# Antibody swaps against a head-tail connector protein

The target is a head-tail connector protein from an uncultured Alistipes species.

Target sequence: MMETPTPAFVTLTQLKRQCNVDYDDDDETLLAMGAAAEDTVIRMTNRPVAELVEAGDGRLPASLAQAVLILAGGFYAKREPDATLADVEWLIRPWQAI

Starting antibody Fv, numbered sequentially along each chain: VH: EVQLVESGGGLVQPGKSLKLSCEASGFISKYTQDHWVRQAPGRGLESVAYILGNAELIKYADAVKGRFTVSRDNAKNLLFLQMNILKSEDTAMYYCARPRGEIYYWGQGTMVTVSS VL: DIQMTQSPSSLPASLGDRVTINCQASQDIDGYLNWYQQKPGKAPKLLIYYADNLEDGVPSRFSGSGSGRDSSFTISSLESEDIGSYYCQQGYILRMTFGPGTKLEIK

Co-folded model of the target and the binder:
Amino acid sequence: MMETPTPAFVTLTQLKRQCNVDYDDDDETLLAMGAAAEDTVIRMTNRPVAELVEAGDGRLPASLAQAVLILAGGFYAKREPDATLADVEWLIRPWQAI
Amino acid sequence: EVQLVESGGGLVQPGKSLKLSCEASGFISKYTQDHWVRQAPGRGLESVAYILGNAELIKYADAVKGRFTVSRDNAKNLLFLQMNILKSEDTAMYYCARPRGEIYYWGQGTMVTVSS
Amino acid sequence: DIQMTQSPSSLPASLGDRVTINCQASQDIDGYLNWYQQKPGKAPKLLIYYADNLEDGVPSRFSGSGSGRDSSFTISSLESEDIGSYYCQQGYILRMTFGPGTKLEIK
């Protein structure tokens, strides 16, 4: 079975609470969106994850963990088929040359 | 859903070295955590080490610092524990564990016995 | 590190009994608490994750609860296959730690 990418720091339970989901049908989707949100937030700090974890005393600092959950909630709300480039531009921008 | 299989355990003399392997299934990313956990006979579970991503963060229990080294081959989904300068107190069943969300998946363990 | 304590260390019980095991962390762990059953010679088996969620395939007689530093694990009616050791484990920080274990025995 092919495994869905999973976040390292936030949990499925937290993602479900953030998105107000009380059923299991979207578990794989929530995990994938959580992993994408986590990568985005960590890259936006422009700091190594090791430094963030040390600052958070063995976990992602609370404000960053909250940002991950908020961002994943946004991904989940916008999972409709008519997503536009504008909806993902901010995910791409950190990788863009100046 | 994640399957883990440890290998490489055995009987070794104090002061010698042994390398454990853990073969895992599933997706691996730059934030994937892997853990080595041991259990001495008749004792509880003790975290030995963990690794995050491409060795970006590695931590060891105090009892093994300087003697044990964790590494991971992400392309082959292989986790390793190099154990040097083995002591009798390192005698234990060694497990690898990988979290997926809040759930940790465990291998069956491989036994390491350090005895004269 | 987050230190975990567990009580009782040994729990003699009769079949059909309601059994409760308590676990305490040295700090608030925000529900990042798992419970495992371990049979001799076997890897730990996950029963309860994130304080109160039952793992798939685990009988409904098992349950968990907890908040802050304190968690508990309950077997509503003990069956013979429930004999073994039980461990709590925090996953709040990356370095996981375990309670010292509770050995559940037939009285």
């Amino acid at each position: 079975m092919m495994e869905t990418p999973t976040p390292a720091f936030v949990t499925l339970t937290q993602l479900k609470r953030q998105c107000n989901v009380d059923y299991d049908d979207d578990d794989e989707t929530l995990l994938a969106m959580g992993a994408a949100a986590e990568d985005t937030v960590i890259r936006m700090t422009n700091r190594p994850v090791a430094e963030l974890v040390e600052a958070g005393d063995g976990r992602l600092p609370a404000s960053l963990a909250q940002a991950v959950l908020i961002l994943a909630g946004g991904f989940y709300a916008k999972r409709e088929p008519d997503a536009t480039l504008a909806d993902v531009e901010w995910l791409i921008r950190p990788w863009q040359a100046i | 859903e994640v399957q883990l299989v440890e290998s490489g355990g055995g009987l070794v003399q104090p002061g010698k070295s042994l390398k454990l392997s853990c073969e895992a299934s599933g997706f691996i990313s730059k934030y994937t955590q892997d853990h080595w956990v041991r259990q001495a006979p008749g004792r509880g579970l003790e975290s030995v080490a963990y690794i995050l991503g491409n060795a970006e963060l590695i931590k060891y229990a105090d009892a093994v610092k300087g003697r044990f080294t964790v590494s991971r081959d992400n392309a082959k989904n292989l986790l390793f524990l190099q154990m040097n300068i083995l002591k009798s107190e390192d005698t234990a069943m060694y497990y690898c564990a990988r979290p997926r969300g809040e759930i940790y998946y465990w291998g069956q363990g491989t036994m390491v016995t350090v005895s004269s | 590190d987050i230190q975990m304590t567990q009580s009782p260390s040994s729990l003699p019980a009769s079949l059909g009994d309601r059994v409760t095991i308590n676990c305490q962390a040295s700090q608030d762990i925000d529900g990042y608490l798992n419970w495992y059953q371990q049979k001799p010679g076997k890897a730990p088996k996950l029963l309860i994750y994130y304080a109160d969620n039952l793992e798939d395939g685990v009988p409904s007689r098992f349950s968990g609860s907890g908040s802050g530093r304190d968690s508990s694990f309950t077997i509503s009616s003990l069956e013979s296959e429930d004999i073994g050791s039980y461990y709590c484990q925090q996953g709040y920080i990356l370095r996981m730690t375990f309670g010292p274990g509770t050995k559940l025995e037939i009285k």

All structures and outcomes here are computed predictions, not laboratory measurements.

## The CDR-H3 loop

In trial 1, does E to T at heavy-chain position 102 affect binding? It seems to: predicted binding weakens. E102 packs on target T11 and hydrogen-bonds to T13 and the backbone of L12 and T13, where a helix begins. The variant cannot be placed reliably, but short, neutral threonine probably cannot replace the carboxylate.

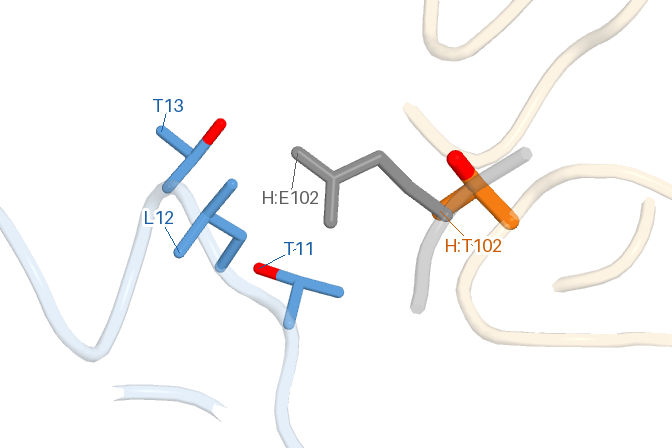
Heavy-chain E to T at position 102, with the old side chain gray, the new one orange and target T11, L12 and T13 blue. The close-ups each come from a single predicted structure, whose polar contacts are dashed; the text counts only contacts that most of the models share.

If trial 2 combines heavy-chain R to Y at position 100 with E to T at position 102, does the antibody hold on differently? Yes, its predicted hold is far weaker. Tyrosine cannot keep R100's salt bridges to target E3 and E28, and the acid at 102 is gone too. With no dependable structure, the cause remains uncertain.

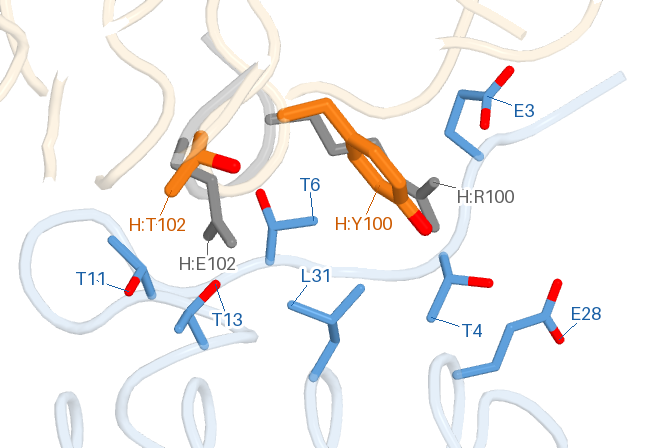
Heavy-chain R to Y at position 100 and E to T at position 102, near target E3, T13 and E28.

## CDR-H1, CDR-H2 and CDR-L1

Is trial 3, with heavy-chain G to E at position 26 and E to R at position 56, likely to gain or lose affinity? A large loss is predicted. In the current lead, G26 grazes target E3 and E56 rests on V49. An acid near E3 might be repelled, but the variant's placement is too uncertain to blame either swap.

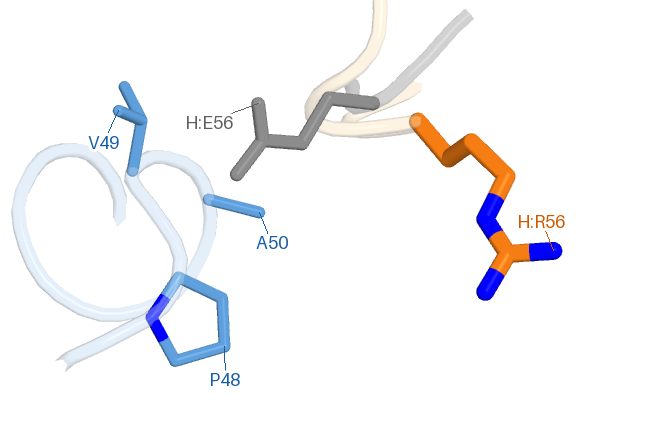
Heavy-chain E to R at position 56, near target P48, V49 and A50.

Would trial 4, with F to L at heavy-chain position 27 and D to E at light-chain position 30, give a stronger or weaker binder? Neither: predicted binding is comparable, and the current lead stays. Leucine keeps phenylalanine's packing on target E3 and P5, suggesting the ring is dispensable. Its backbone gains a hydrogen bond to E3, while heavy-chain Y31 loses one to target D39. Neither acid at position 30 makes steady contact.

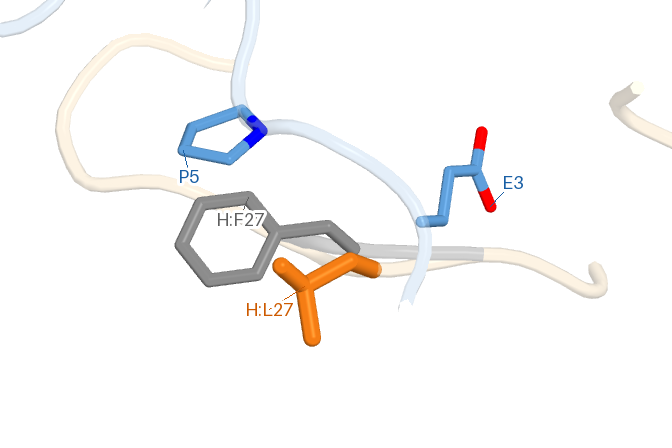
Heavy-chain F to L at position 27, beside target E3 and P5.

## CDR-H3 and the surrounding loops

Does trial 5 tolerate E to D at heavy-chain position 102 with Y to E at light-chain position 32? Yes, and predicted affinity improves, making this the current lead. D102 keeps the hydrogen bonds to target L12 and T13, and packs on L12 instead of T11. Light-chain E32 trades tyrosine's packing on T11 and R59, and its hydrogen bond to Q14, for a salt bridge with R59. Either swap could drive the gain.

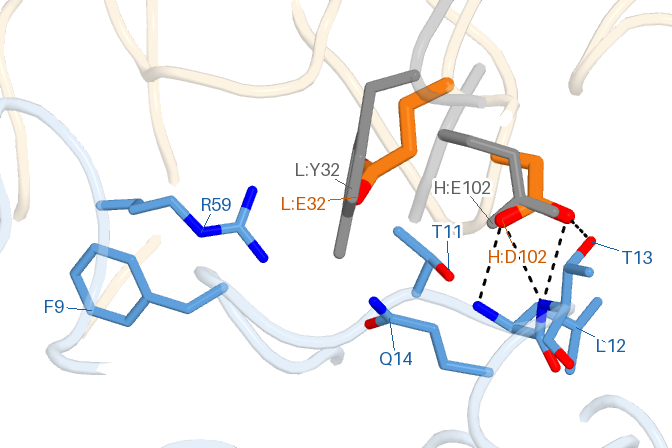
Heavy-chain E to D at position 102 and light-chain Y to E at position 32, near target L12, T13 and R59.

In trial 6, does heavy-chain R to Y at position 100 alone affect binding? It seems to: predicted binding improves, and this becomes the current lead. Tyrosine gives up the salt bridge to target E28, keeps a hydrogen bond to the T4 backbone, and extends packing from T6 to T4 and L31. Heavy-chain G101 also gains a backbone hydrogen bond to T6. Added packing may outweigh the lost charge, and trial 2's loss may reflect its threonine or its different background.

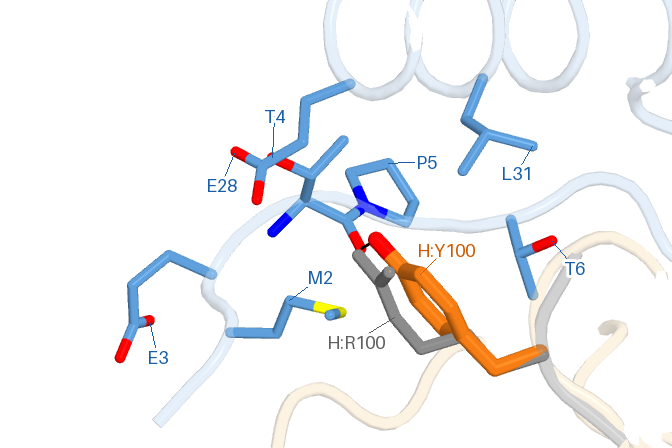
Heavy-chain R to Y at position 100, among target T4, T6, E28 and L31.

If trial 7 makes heavy-chain Q to L at position 33 and Y to R at position 100, does the hold change? Yes, it is predicted to tighten, and both swaps enter the current lead. R100 forms salt bridges with target E3 and E28 again and hydrogen-bonds to T4. L33 loses glutamine's hydrogen bond to the target A8 backbone and makes no steady contact. Yet only L33 separates this design from trial 5's, so it appears to help, for reasons the contacts do not reveal.

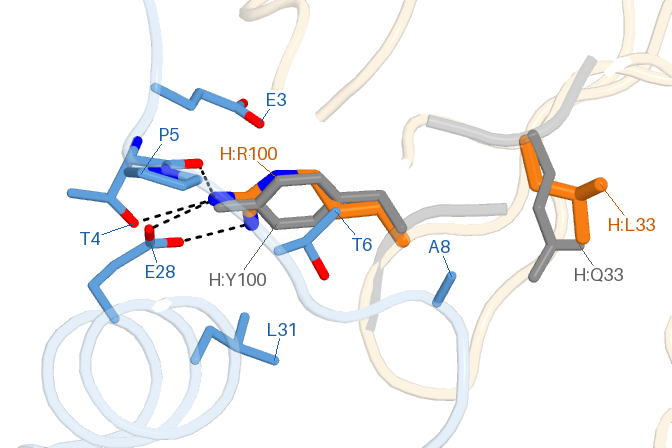
Heavy-chain Y to R at position 100 and Q to L at position 33, near target E3, A8 and E28.

Is trial 8, with G to L at heavy-chain position 26 and E to W at light-chain position 32, likely to gain or lose affinity? It is predicted to lose affinity. Position 26 goes from no steady contact to brushing target M1. W32 packs on target T11 but forfeits the R59 salt bridge, a plausible cause, though the swaps are not tested separately.

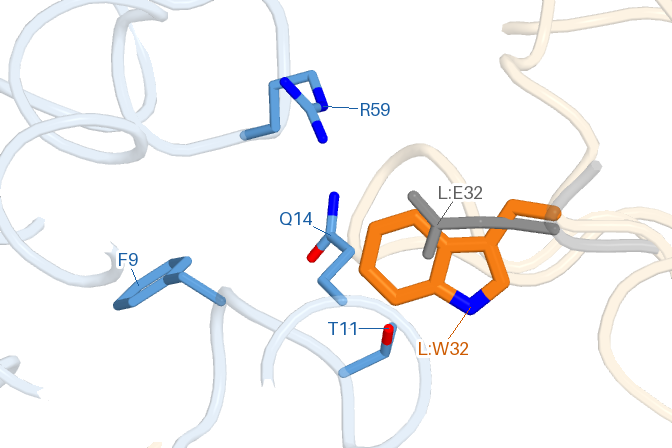
Light-chain E to W at position 32, near target T11, Q14 and R59.

Would trial 9, with G to N at heavy-chain position 101 and L to F at light-chain position 94, give a stronger or weaker binder? Much weaker, the prediction says. G101 lightly touches target T6, L12 and L31, while L94 packs on F9 and V53 and hydrogen-bonds backbone to backbone with G58. Either larger residue might crowd its site, but no trustworthy structure emerges to show this.

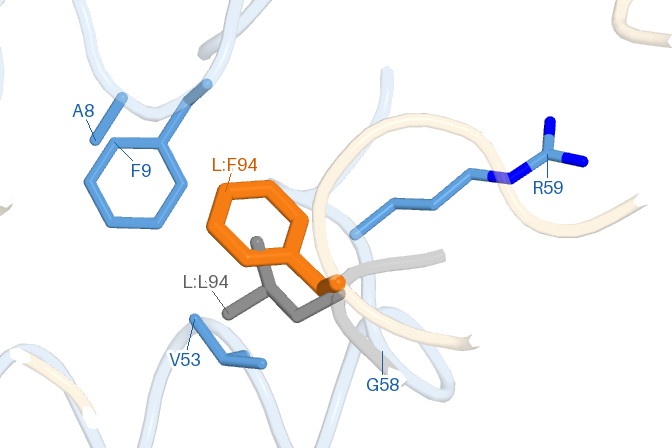
Light-chain L to F at position 94, near target F9, V53 and G58.

Does trial 10 tolerate heavy-chain G to Y at position 101? No, predicted affinity falls sharply. Tyrosine packs on target L12 and L31, which glycine only grazes. However, heavy-chain R100 loses its packing on E3 and a hydrogen bond to T4, and heavy-chain S29 leaves P5. The ring probably displaces the target's N-terminal stretch, so this position seems to need glycine's smallness or flexibility.

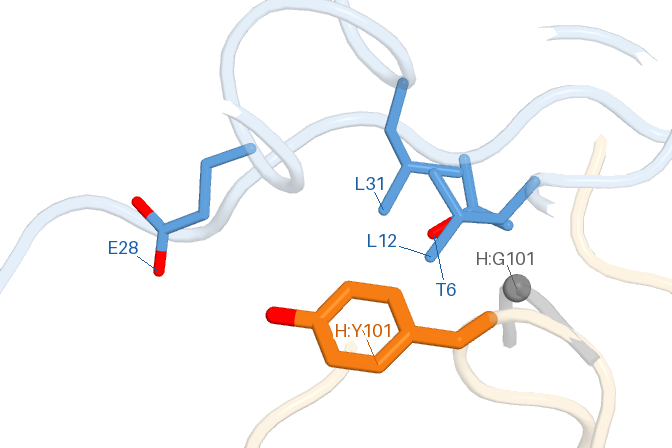
Heavy-chain G to Y at position 101, among target T6, L12 and L31.

## The light-chain and heavy-chain contact patches

In trial 11, do light-chain Y to W at position 50 and L to W at position 94 affect binding? They seem to: predicted binding weakens greatly. W50 adds hydrogen bonds to target T11 and T13 and packs on Q14 instead of R17. W94 shifts onto G58 and R59, abandoning leucine's F9 and V53 packing and its G58 backbone bond. Light-chain Y92 also loses its hydrogen bonds to R59. Disruption of CDR-L3 is the likelier cause, though neither swap is isolated.

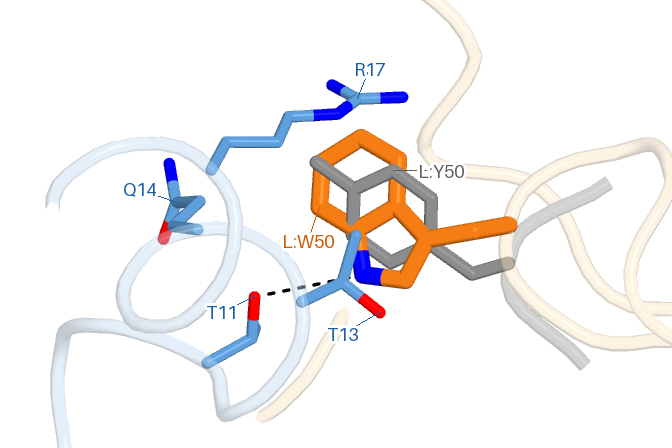
Light-chain Y to W at position 50, beside target T11, T13, Q14 and R17.

If trial 12 makes heavy-chain Y to F at position 50 and D to Y at position 102, does the hold change? Yes, it is predicted to loosen greatly. Y50 only skims target V53, whereas D102 hydrogen-bonds to L12 and T13. The variant has no convincing placement, but losing that acid is the stronger suspect, in line with trial 1.

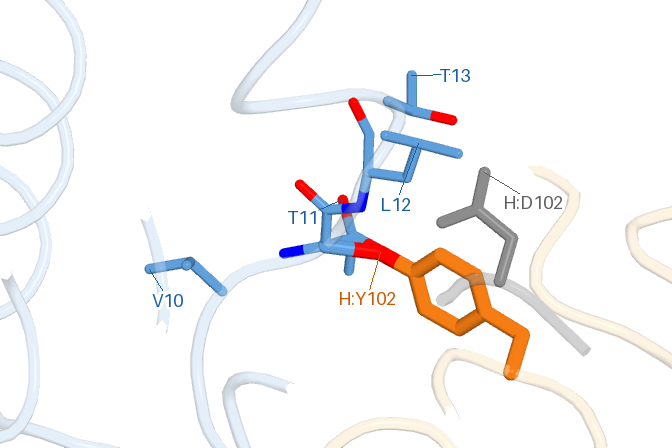
Heavy-chain D to Y at position 102, near target T11, L12 and T13.

Is trial 13, with L to S at heavy-chain position 57 and Y to W at light-chain position 92, likely to gain or lose affinity? The prediction is a steep loss. Leucine packs on target A50 and V53, while small, polar serine scarcely reaches V53. W92 packs on target Q14 and R59 but lacks Y92's hydrogen bonds to R59. Both losses may contribute.

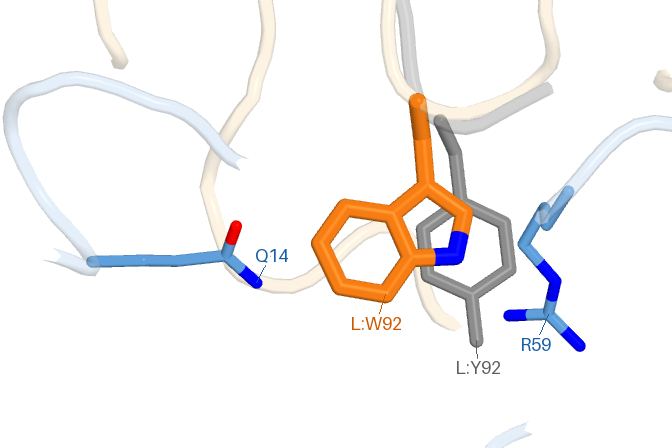
Light-chain Y to W at position 92, beside target Q14 and R59.

Would trial 14, with R to K at heavy-chain position 100 and I to F at light-chain position 93, give a stronger or weaker binder? Weaker, by prediction. Lysine keeps the charge and the packing on target T6, but loses arginine's salt bridges and T4 hydrogen bonds. F93 spreads from target G58 onto D57 and R59, and light-chain E32 loses its R59 salt bridge. Either swap could be responsible.

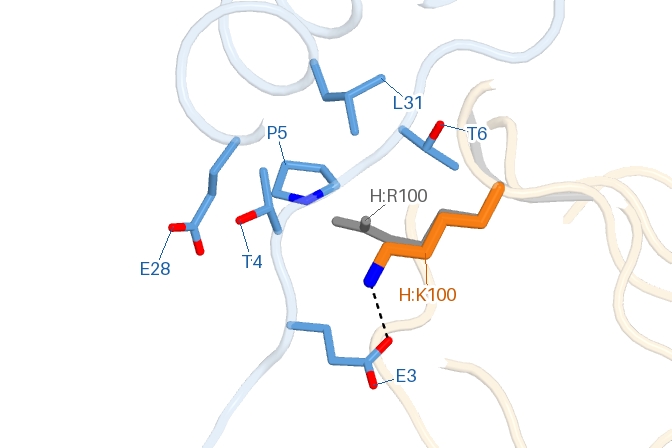
Heavy-chain R to K at position 100, near target E3, T4, T6 and E28.

Does trial 15 tolerate heavy-chain D to S at position 102? No, predicted affinity drops heavily. Serine loses the hydrogen bonds to target L12 and T13 and merely brushes T11. Light-chain E32 also parts from R59, and light-chain Y50 from T11. A carboxylate suits the exposed backbone NH groups at a helix start, and a small hydroxyl apparently cannot substitute.

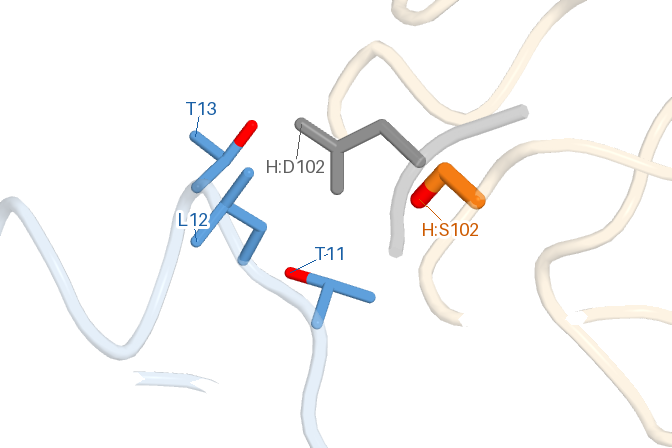
Heavy-chain D to S at position 102, beside target T11, L12 and T13.

## What this target wants

The best design is trial 7's, predicted to bind far better than the start. It carries heavy-chain Q to L at position 33 and E to D at position 102, plus light-chain Y to E at position 32.

Its sequence: VH: EVQLVESGGGLVQPGKSLKLSCEASGFISKYTLDHWVRQAPGRGLESVAYILGNAELIKYADAVKGRFTVSRDNAKNLLFLQMNILKSEDTAMYYCARPRGDIYYWGQGTMVTVSS VL: DIQMTQSPSSLPASLGDRVTINCQASQDIDGELNWYQQKPGKAPKLLIYYADNLEDGVPSRFSGSGSGRDSSFTISSLESEDIGSYYCQQGYILRMTFGPGTKLEIK

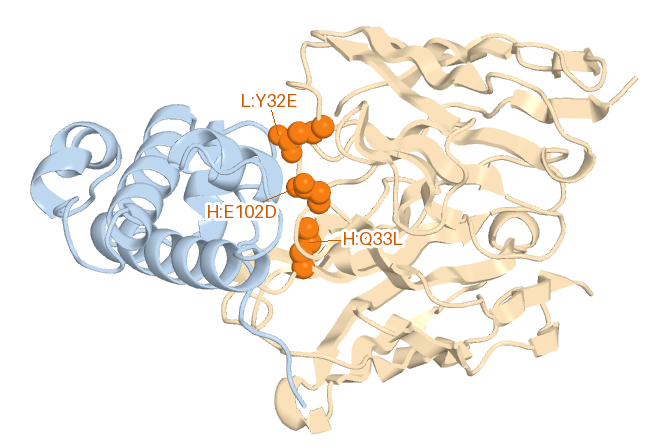
The final complex, with the target pale blue, the antibody pale orange and side chains that differ from the start as orange spheres.

On the heavy chain, the predictions favor an acid at 102 against target L12 and T13, glycine at 101, and leucine at 33. Position 100 suits arginine, which pairs with E3 and E28, or tyrosine, which packs on T6 and L31. Heavy-chain K30 and K59 pair with target D39 and E54 in the final model, though neither is tested.

With less certainty, since these swaps come in pairs, the predictions favor light-chain E32 and Y92 against target R59, and leucines at heavy-chain 57 and light-chain 94 on the hydrophobic patch around target V53. They disfavor a neutral residue at heavy-chain 102, bulk at heavy-chain 101, and larger aromatics in CDR-L3 that add packing at the expense of existing hydrogen bonds or salt bridges.